The target was flagellar assembly factor FliW, from unclassified bacteria.

Target sequence: MPKFKTVRFGELEYNLEDIVILPDGLVGMPHLRNWLIMDMGDDNAMKWLQSLDRGDFGFPVTHPNFFLEDYGFELKADSRSRIGNTSKENLAVMIITTVHAGGDKVTGNMLAPLVIDAGTRRGLQLTLEGDFSLRQEINYFKFGLAVNGVEVENGANPDFASSTSVGRAEEGLPGRAGAEKAACEPASV

Starting minibinder sequence: MKVNWEKIIKELIEKVAKSKNVKKVLGTDDPEEVKKIMDELYKKALKNPLAYIILMAIFDMVLFKEQ

Backbone model:
Amino acid sequence: MPKFKTVRFGELEYNLEDIVILPDGLVGMPHLRNWLIMDMGDDNAMKWLQSLDRGDFGFPVTHPNFFLEDYGFELKADSRSRIGNTSKENLAVMIITTVHAGGDKVTGNMLAPLVIDAGTRRGLQLTLEGDFSLRQEINYFKFGLAVNGVEVENGANPDFASSTSVGRAEEGLPGRAGAEKAACEPASV
Amino acid sequence: MKVNWEKIIKELIEKVAKSKNVKKVLGTDDPEEVKKIMDELYKKALKNPLAYIILMAIFDMVLFKEQ
């Protein structure tokens, strides 16, 4: 089994099949192409995205519905081709999440979602056209009930997973950004 | 991928309980009370994304903050 040393978690053992390839890396880091997505629990929508190219580099990724209930966008044909995506049921959408100093503010980059095909294990960080926030604050009300010891149903609720939509853009077209943006409400606040 | 989080988190909690920074973050430096608080938070974090965020933030503030 290959092993990789990380700053936060020590040495990780992983299988080659666990690797997620981002052929274009992340925005600003195009050379970091090999990643692990580390699950915490089967029902947790929060995961850790760990670089296999830099052991000190990783961050949380979160399901979009923890930020906005109605979040959606079109995945263009060239992007689908680049990650080998043939079915929307294979797509996972994750939001790179920032925990600010003191842990009292959590935001997500809703402008640049991470889209990964579960079958091919290839993904892209997109830059969406439209009115999406780079620093969308997490829905604290939704999760405050669980943290305050009320023990209500929370992030394990299947409804969280069903509210994110990814549409198929027209083949090879740049997309009708102005018109599609107006008609395809990704998240109406 | 599945990770042996129980082992990893247990080791991190032991480090938190010995850290000089823990009282400022958790309001106590009693190692047994710290371990109890962190273990309960970990159990919640298995299913609750906000508890997961808080758990990771506490690790960063107590152990890794100086980045």
């Amino acid at each position: 089994m290959p092993k990789f040393k990380t700053v936060r978690f020590g040495e990780l053992e992983y299988n080659l099949e666990d690797i997620v390839i981002l052929p274009d890396g992340l925005v600003g880091m195009p050379h970091l192409r090999n990643w692990l997505i580390m699950d915490m629990g089967d029902d947790n929508a929060m995961k850790w995205l760990q670089s296999l190219d830099r052991g000190d580099f990783g961050f949380p990724v979160t399901h979009p519905n923890f930020f906005l209930e109605d979040y959606g966008f079109e995945l263009k044909a060239d992007s689908r081709s680049r990650i080998g995506n043939t079915s929307k049921e294979n797509l996972a959408v994750m939001i790179i999440t920032t925990v600010h100093a003191g842990g009292d503010k959590v935001t997500g980059n809703m402008l640049a979602p991470l889209v990964i095909d579960a079958g091919t294990r290839r993904g892209l960080q997109l830059t969406l056209e439209g009115d999406f926030s780079l620093r969308q604050e997490i829905n604290y009300f939704k999760f405050g009930l669980a943290v305050n010891g009320v023990e209500v149903e929370n992030g394990a609720n299947p409804d969280f997973a069903s509210s994110t939509s990814v549409g198929r853009a027209e083949e090879g077209l740049p997309g009708r950004a102005g018109a599609e943006k107006a008609a395809c409400e990704p998240a109406s606040v | 991928m599945k990770v042996n989080w129980e082992k990893i988190i247990k080791e991190l909690i032991e480090k938190v309980a010995k850290s000089k920074n823990v009282k400022k973050v958790l309001g106590t430096d009693d190692p047994e009370e710290v371990k109890k608080i962190m273990d309960e938070l970990y159990k919640k974090a298995l299913k609750n994304p906000l508890a997961y965020i808080i758990l990771m933030a506490i690790f960063d503030m107590v152990l890794f903050k100086e980045q």

All structures and changes in binding described here were computed with a prediction model, and none was measured in the lab.

Round 1 introduced L41V and A57H into the binder, and predicted affinity increased. In helix 4, A57 had only grazed target V99, whereas the larger histidine packed against it. Position 41, in helix 3, had no lasting target contact before or after. The binder shifted, bringing its M56 onto target W48 while losing contacts with target N44 and V106. Better filling of the space beside V99 was a plausible cause, though neither substitution was tested alone. This design became the baseline.

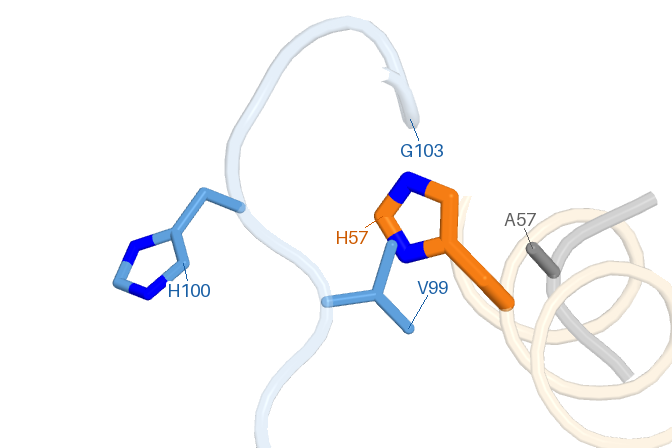
A57H near target V99, H100 and G103, with the old side chain in gray, the new one in orange and target residues in blue. In every panel, a dashed line is a polar contact in that particular model; the discussion ignores those that don't recur across predictions.

With I53L alone, the round 2 design was predicted to bind more tightly. This helix 4 position already lay against target M46, P60 and V99, and leucine kept those partners while adding T97 and V106. The two side chains are the same size, so leucine's shape probably suited this largely hydrophobic patch better. Elsewhere, binder A45 regained its backbone hydrogen bond to target N44, and binder K2 formed a salt bridge with target D42. The substitution was kept.

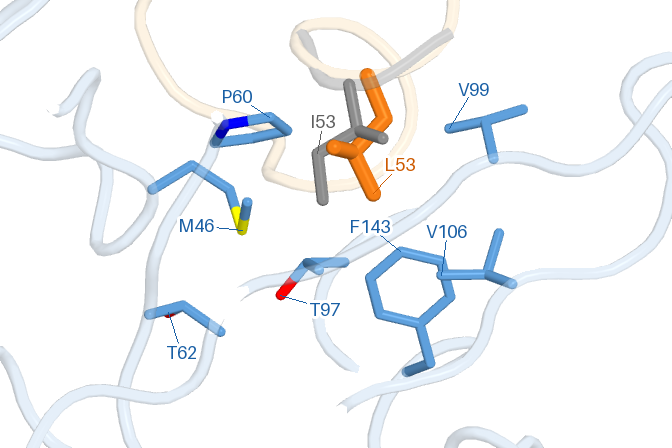
I53L among target M46, P60, T97, V99 and V106.

Round 3 combined M1S, L46M and L55F, and predicted affinity fell sharply. The variant could not be placed reliably on the target. In the baseline, binder M1 rested on target Y14, D18 and L36, while binder L46 only brushed the surface and L55 made no consistent contact. Losing the methionine's hydrophobic side chain was therefore the likeliest cause. The baseline stayed as it was.

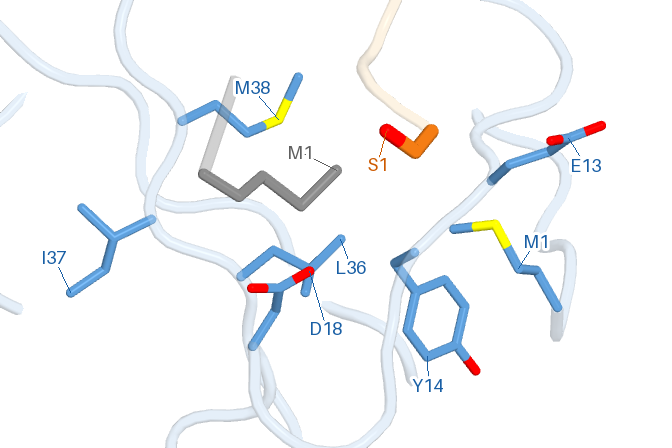
M1S, laid onto the baseline's pose, near target Y14, D18 and L36.

In round 4, N48D, Y52F and I54A together had a positive predicted effect. Without its hydroxyl, the ring at binder position 52 still packed on target M40 and M46 and also reached W48, a nonpolar setting that may favor phenylalanine. In the binder's loop, D48 preserved the backbone hydrogen bond to target N44, and the new A54 lightly touched target F143 and A146. All three entered the baseline, with their separate contributions unresolved.

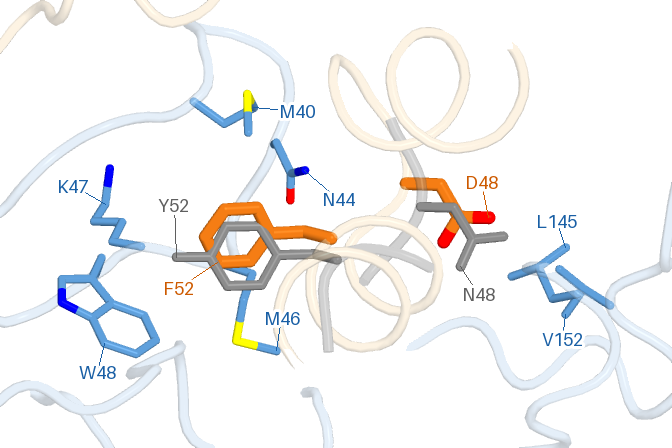
Y52F and N48D beside target M40, N44, M46 and W48.

Round 5 brought K2R, V3P and L50Y, and the result was superior by the score. Lysine had paired with target D42 alone, but arginine, with its broader charged group, bridged both D39 and D42 and lay against G41. Proline retained valine's contact with target M38 and may have stiffened the binder's N-terminal loop. Tyrosine gave up leucine's packing on target F66, Y140 and F141 and merely skimmed F143, so the contacts pointed to the N-terminus as the likelier source of the gain. All three were carried forward.

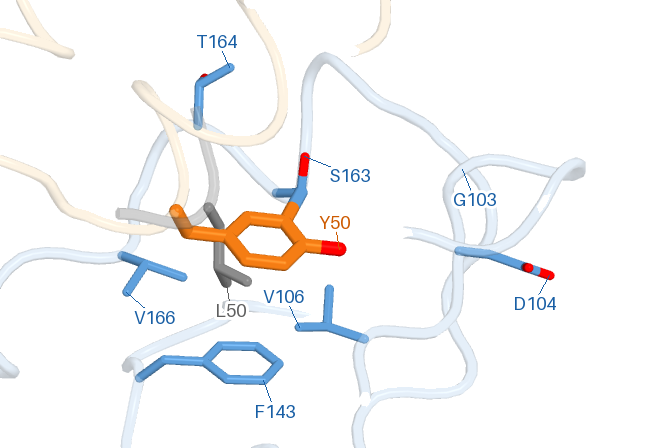
L50Y near target G103, V106 and F143.

D48V and H57S followed in round 6, and predicted affinity decreased steeply. No dependable binding arrangement emerged. Binder H57 had been lying against target V99, A101 and G103, which serine was probably too short to span. Valine may also have disturbed the binder loop that hydrogen-bonded to target N44. Neither substitution was kept.

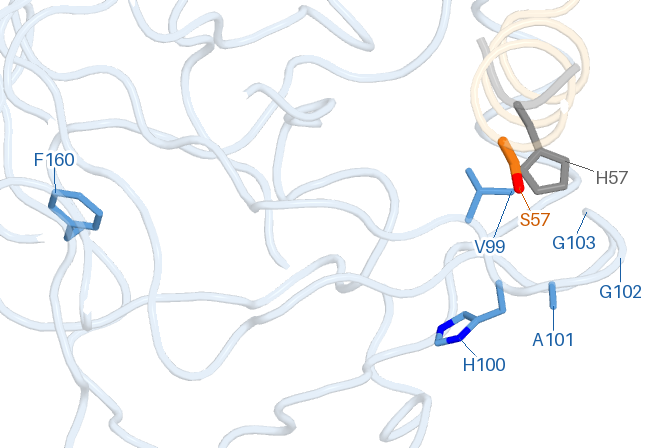
H57S beside target V99, A101 and G103.

The round 7 variant, carrying Y42F and L53V, was predicted to bind much more weakly. Valine held on to target M46 and V99 but lost P60, T97 and V106, and the binder moved. In helix 3, the ring at position 42 went from packing on target M40 to scarcely meeting it. Together with round 2, this suggested that position 53 needed leucine's reach, although Y42F may have shared the blame. The baseline was retained.

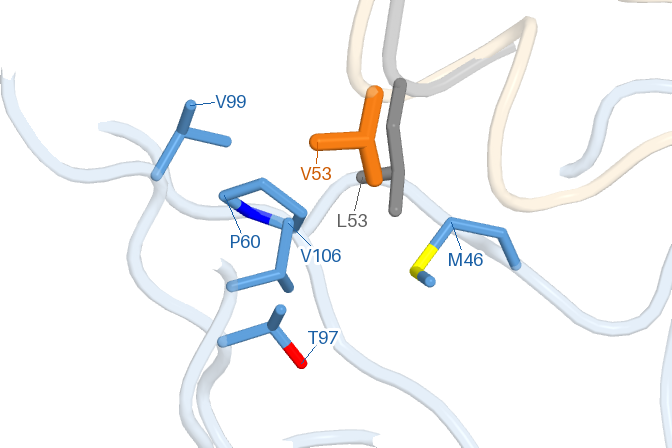
L53V among target M46, P60, T97, V99 and V106.

Round 8 paired R2K with H57S, and the predicted effect was negative. Lysine kept the salt bridge to target D42 but only packed against D39. Serine left the target's V99, A101 and G103 patch and met F143 as the binder shifted. Either loss could have explained the decline, and both substitutions were dropped.

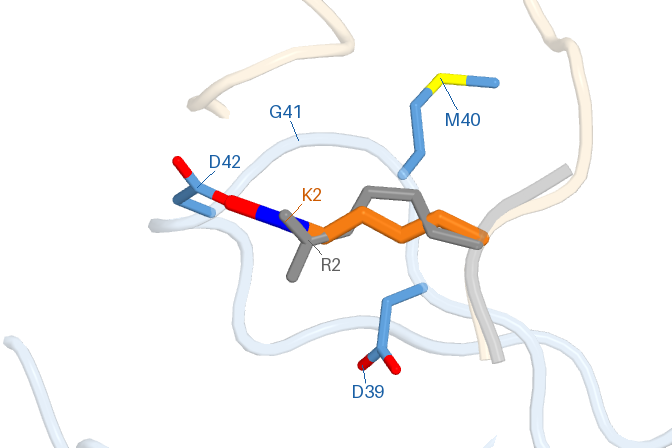
R2K alongside target D39, G41 and D42.

After W5L, K47N and F64Y in round 9, predicted affinity fell by a wide margin. In helix 1, leucine still touched target F9, M38 and M40, though it offers less surface than tryptophan. Binder N47 hydrogen-bonded to the target backbone at D43 and A45, and binder Y64 did so at R8 while losing target V7. The binder also repositioned, pulling its M1 off target Y14, D18 and L36. The new hydrogen bonds apparently did not make up for the lost packing, and the variant was discarded.

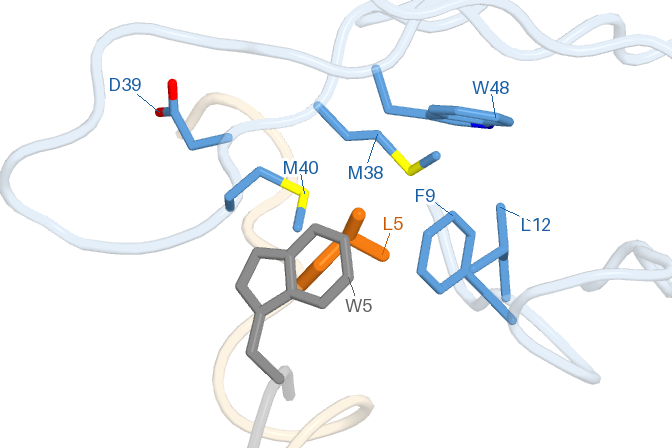
W5L near target F9, M38, D39 and M40.

Round 10 tried R2K, L12F and L46F, which proved inferior by the score. Lysine again forfeited the salt bridge with target D39. Binder F12 lost leucine's faint contact with target R8, while binder F46 settled onto target M40 in an altered pose. The repeat of round 8's pattern supported arginine at position 2 without isolating its effect. The baseline did not change.

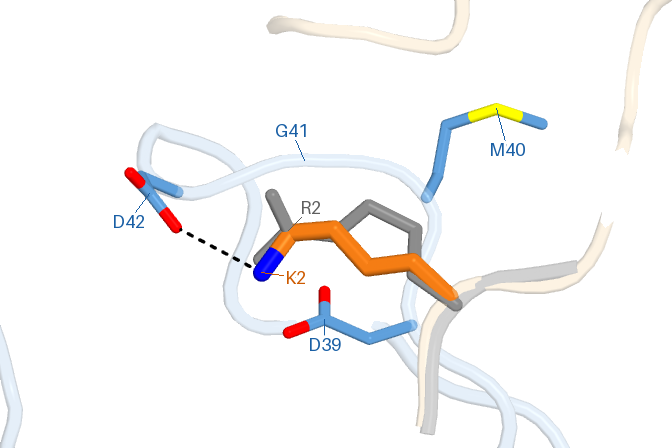
R2K next to the target loop from D39 to D42.

For K47E, F52L and I58F in round 11, the predicted effect was strongly negative. The modelled complex was too uncertain to read, leaving only the old contacts as clues. Binder K47 had rested on target D43, so glutamate may have introduced repulsion. Leucine removed the ring that had covered target M40, M46, K47 and W48, whereas binder I58 had no regular partner on the target. None was adopted.

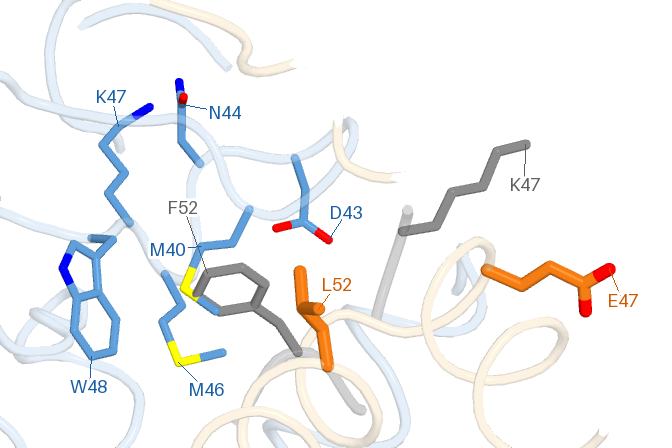
F52L and K47E near target M40, D43, M46 and W48.

Round 12 made M56G and K65M, and predicted affinity decreased greatly. The binder had no trustworthy placement. Glycine removed a side chain that had packed on target F9 and W48, and it may also have destabilized helix 4. Replacing binder K65 took a positive charge away from target R8, but any benefit was evidently outweighed. The pair was set aside.

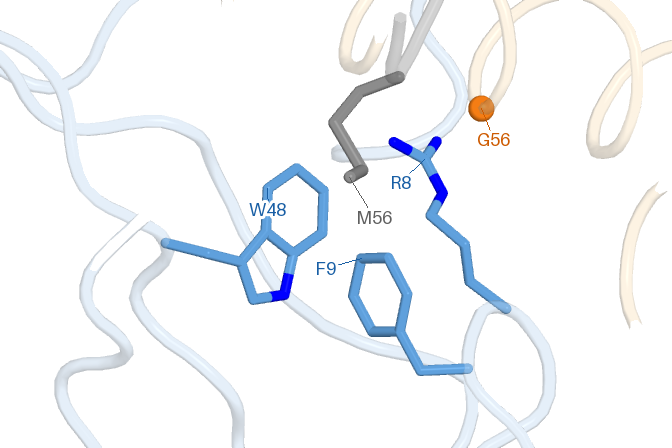
M56G beside target R8, F9 and W48.

The W5N, I8V and F52Y design of round 13 was far inferior by the score, and its position on the target was unresolved. The first two substitutions shrank the helix 1 residues covering target F9, with polar asparagine replacing a large aromatic ring. The third restored a tyrosine that the early designs had accommodated, which made helix 1 the stronger suspect. The baseline stood.

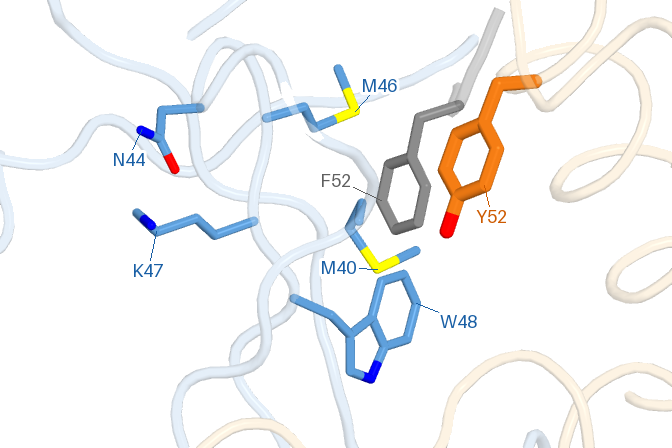
F52Y near target M40, M46 and W48.

Round 14 joined K44I to H57S, giving a variant predicted to bind far more weakly. No reliable complex was obtained. Binder K44 had made no persistent target contact, so the contacts did not explain why this fared worse than round 8. Every design carrying H57S had lost ground, however, consistent with a need for histidine's packing near target V99. Both substitutions were rejected.

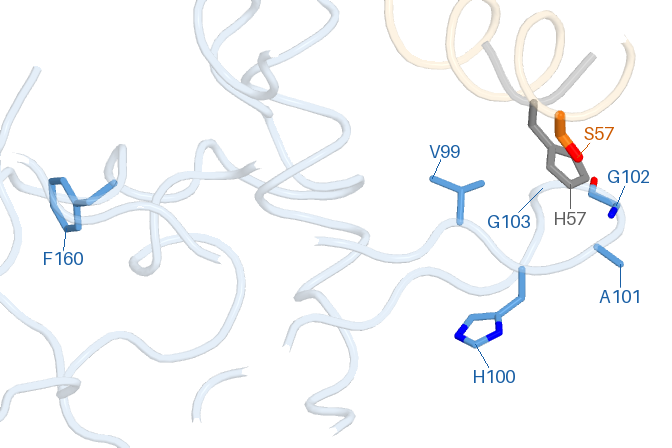
H57S with target V99 through G103.

In round 15, M1R and A54G were made, and predicted affinity fell heavily. Arginine formed a salt bridge with target D18 but lost methionine's packing on Y14, L36 and M38, along with the backbone hydrogen bonds to I37 and D39. The binder shifted, and the charge pair seemed a poor exchange for that anchoring. Position 54 had no stable contact in either design, though glycine may have loosened helix 4. Neither was carried forward.

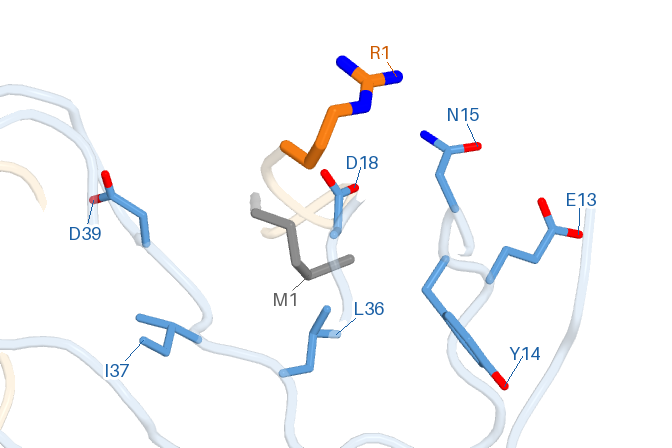
M1R near target Y14, D18, L36 and I37.

Round 16 tested P3Y alone, and predicted affinity decreased. Tyrosine kept target M38 and added L36, but the pose changed, and binder M1 lost target Y14 and L36 and its backbone pairing with I37. The bulky ring appeared to compete with the methionine for the same surface. Proline stayed in the baseline.

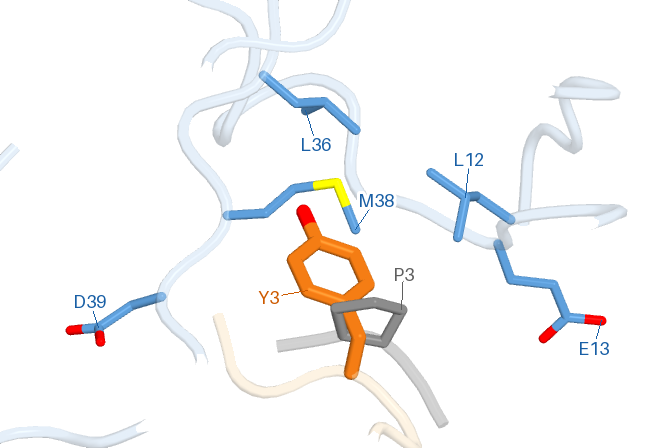
P3Y beside target L12, L36 and M38.

The best design was the one from round 5, predicted to bind far more tightly than the start and modelled with a confident interface. It carried K2R, V3P, L41V, N48D, L50Y, Y52F, I53L, I54A and A57H.

Final sequence: MRPNWEKIIKELIEKVAKSKNVKKVLGTDDPEEVKKIMDEVYKKALKDPYAFLALMHIFDMVLFKEQ

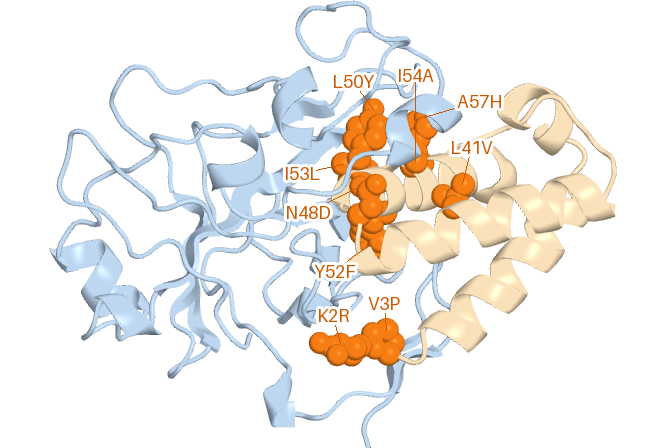
The whole final complex, with the target in pale blue, the binder in pale orange and side chains that differ from the start as orange spheres.

Against FliW, the predictions favored a binder anchored by its N-terminus and helix 4. At the N-terminus, they favored methionine at position 1 against target Y14, L36 and M38, with its backbone paired to I37 and D39. Next came arginine at 2 for target D39 and D42, a compact residue at 3, and tryptophan at 5 with isoleucine at 8 over target F9. Along helix 4, they favored phenylalanine at 52 against target M40, M46 and W48, leucine at 53 reaching target T97 and V106, methionine at 56 on target F9 and W48, and histidine at 57 beside target V99. Binder D60 formed a salt bridge with target R8 but was never varied.

The predictions argued against shrinking these packing residues, trading them for polar contacts, crowding position 1 with a large ring at 3, or putting glycine in helix 4. Only the preferences at positions 3 and 53 rested on single substitutions, and the rest were inferred from combinations.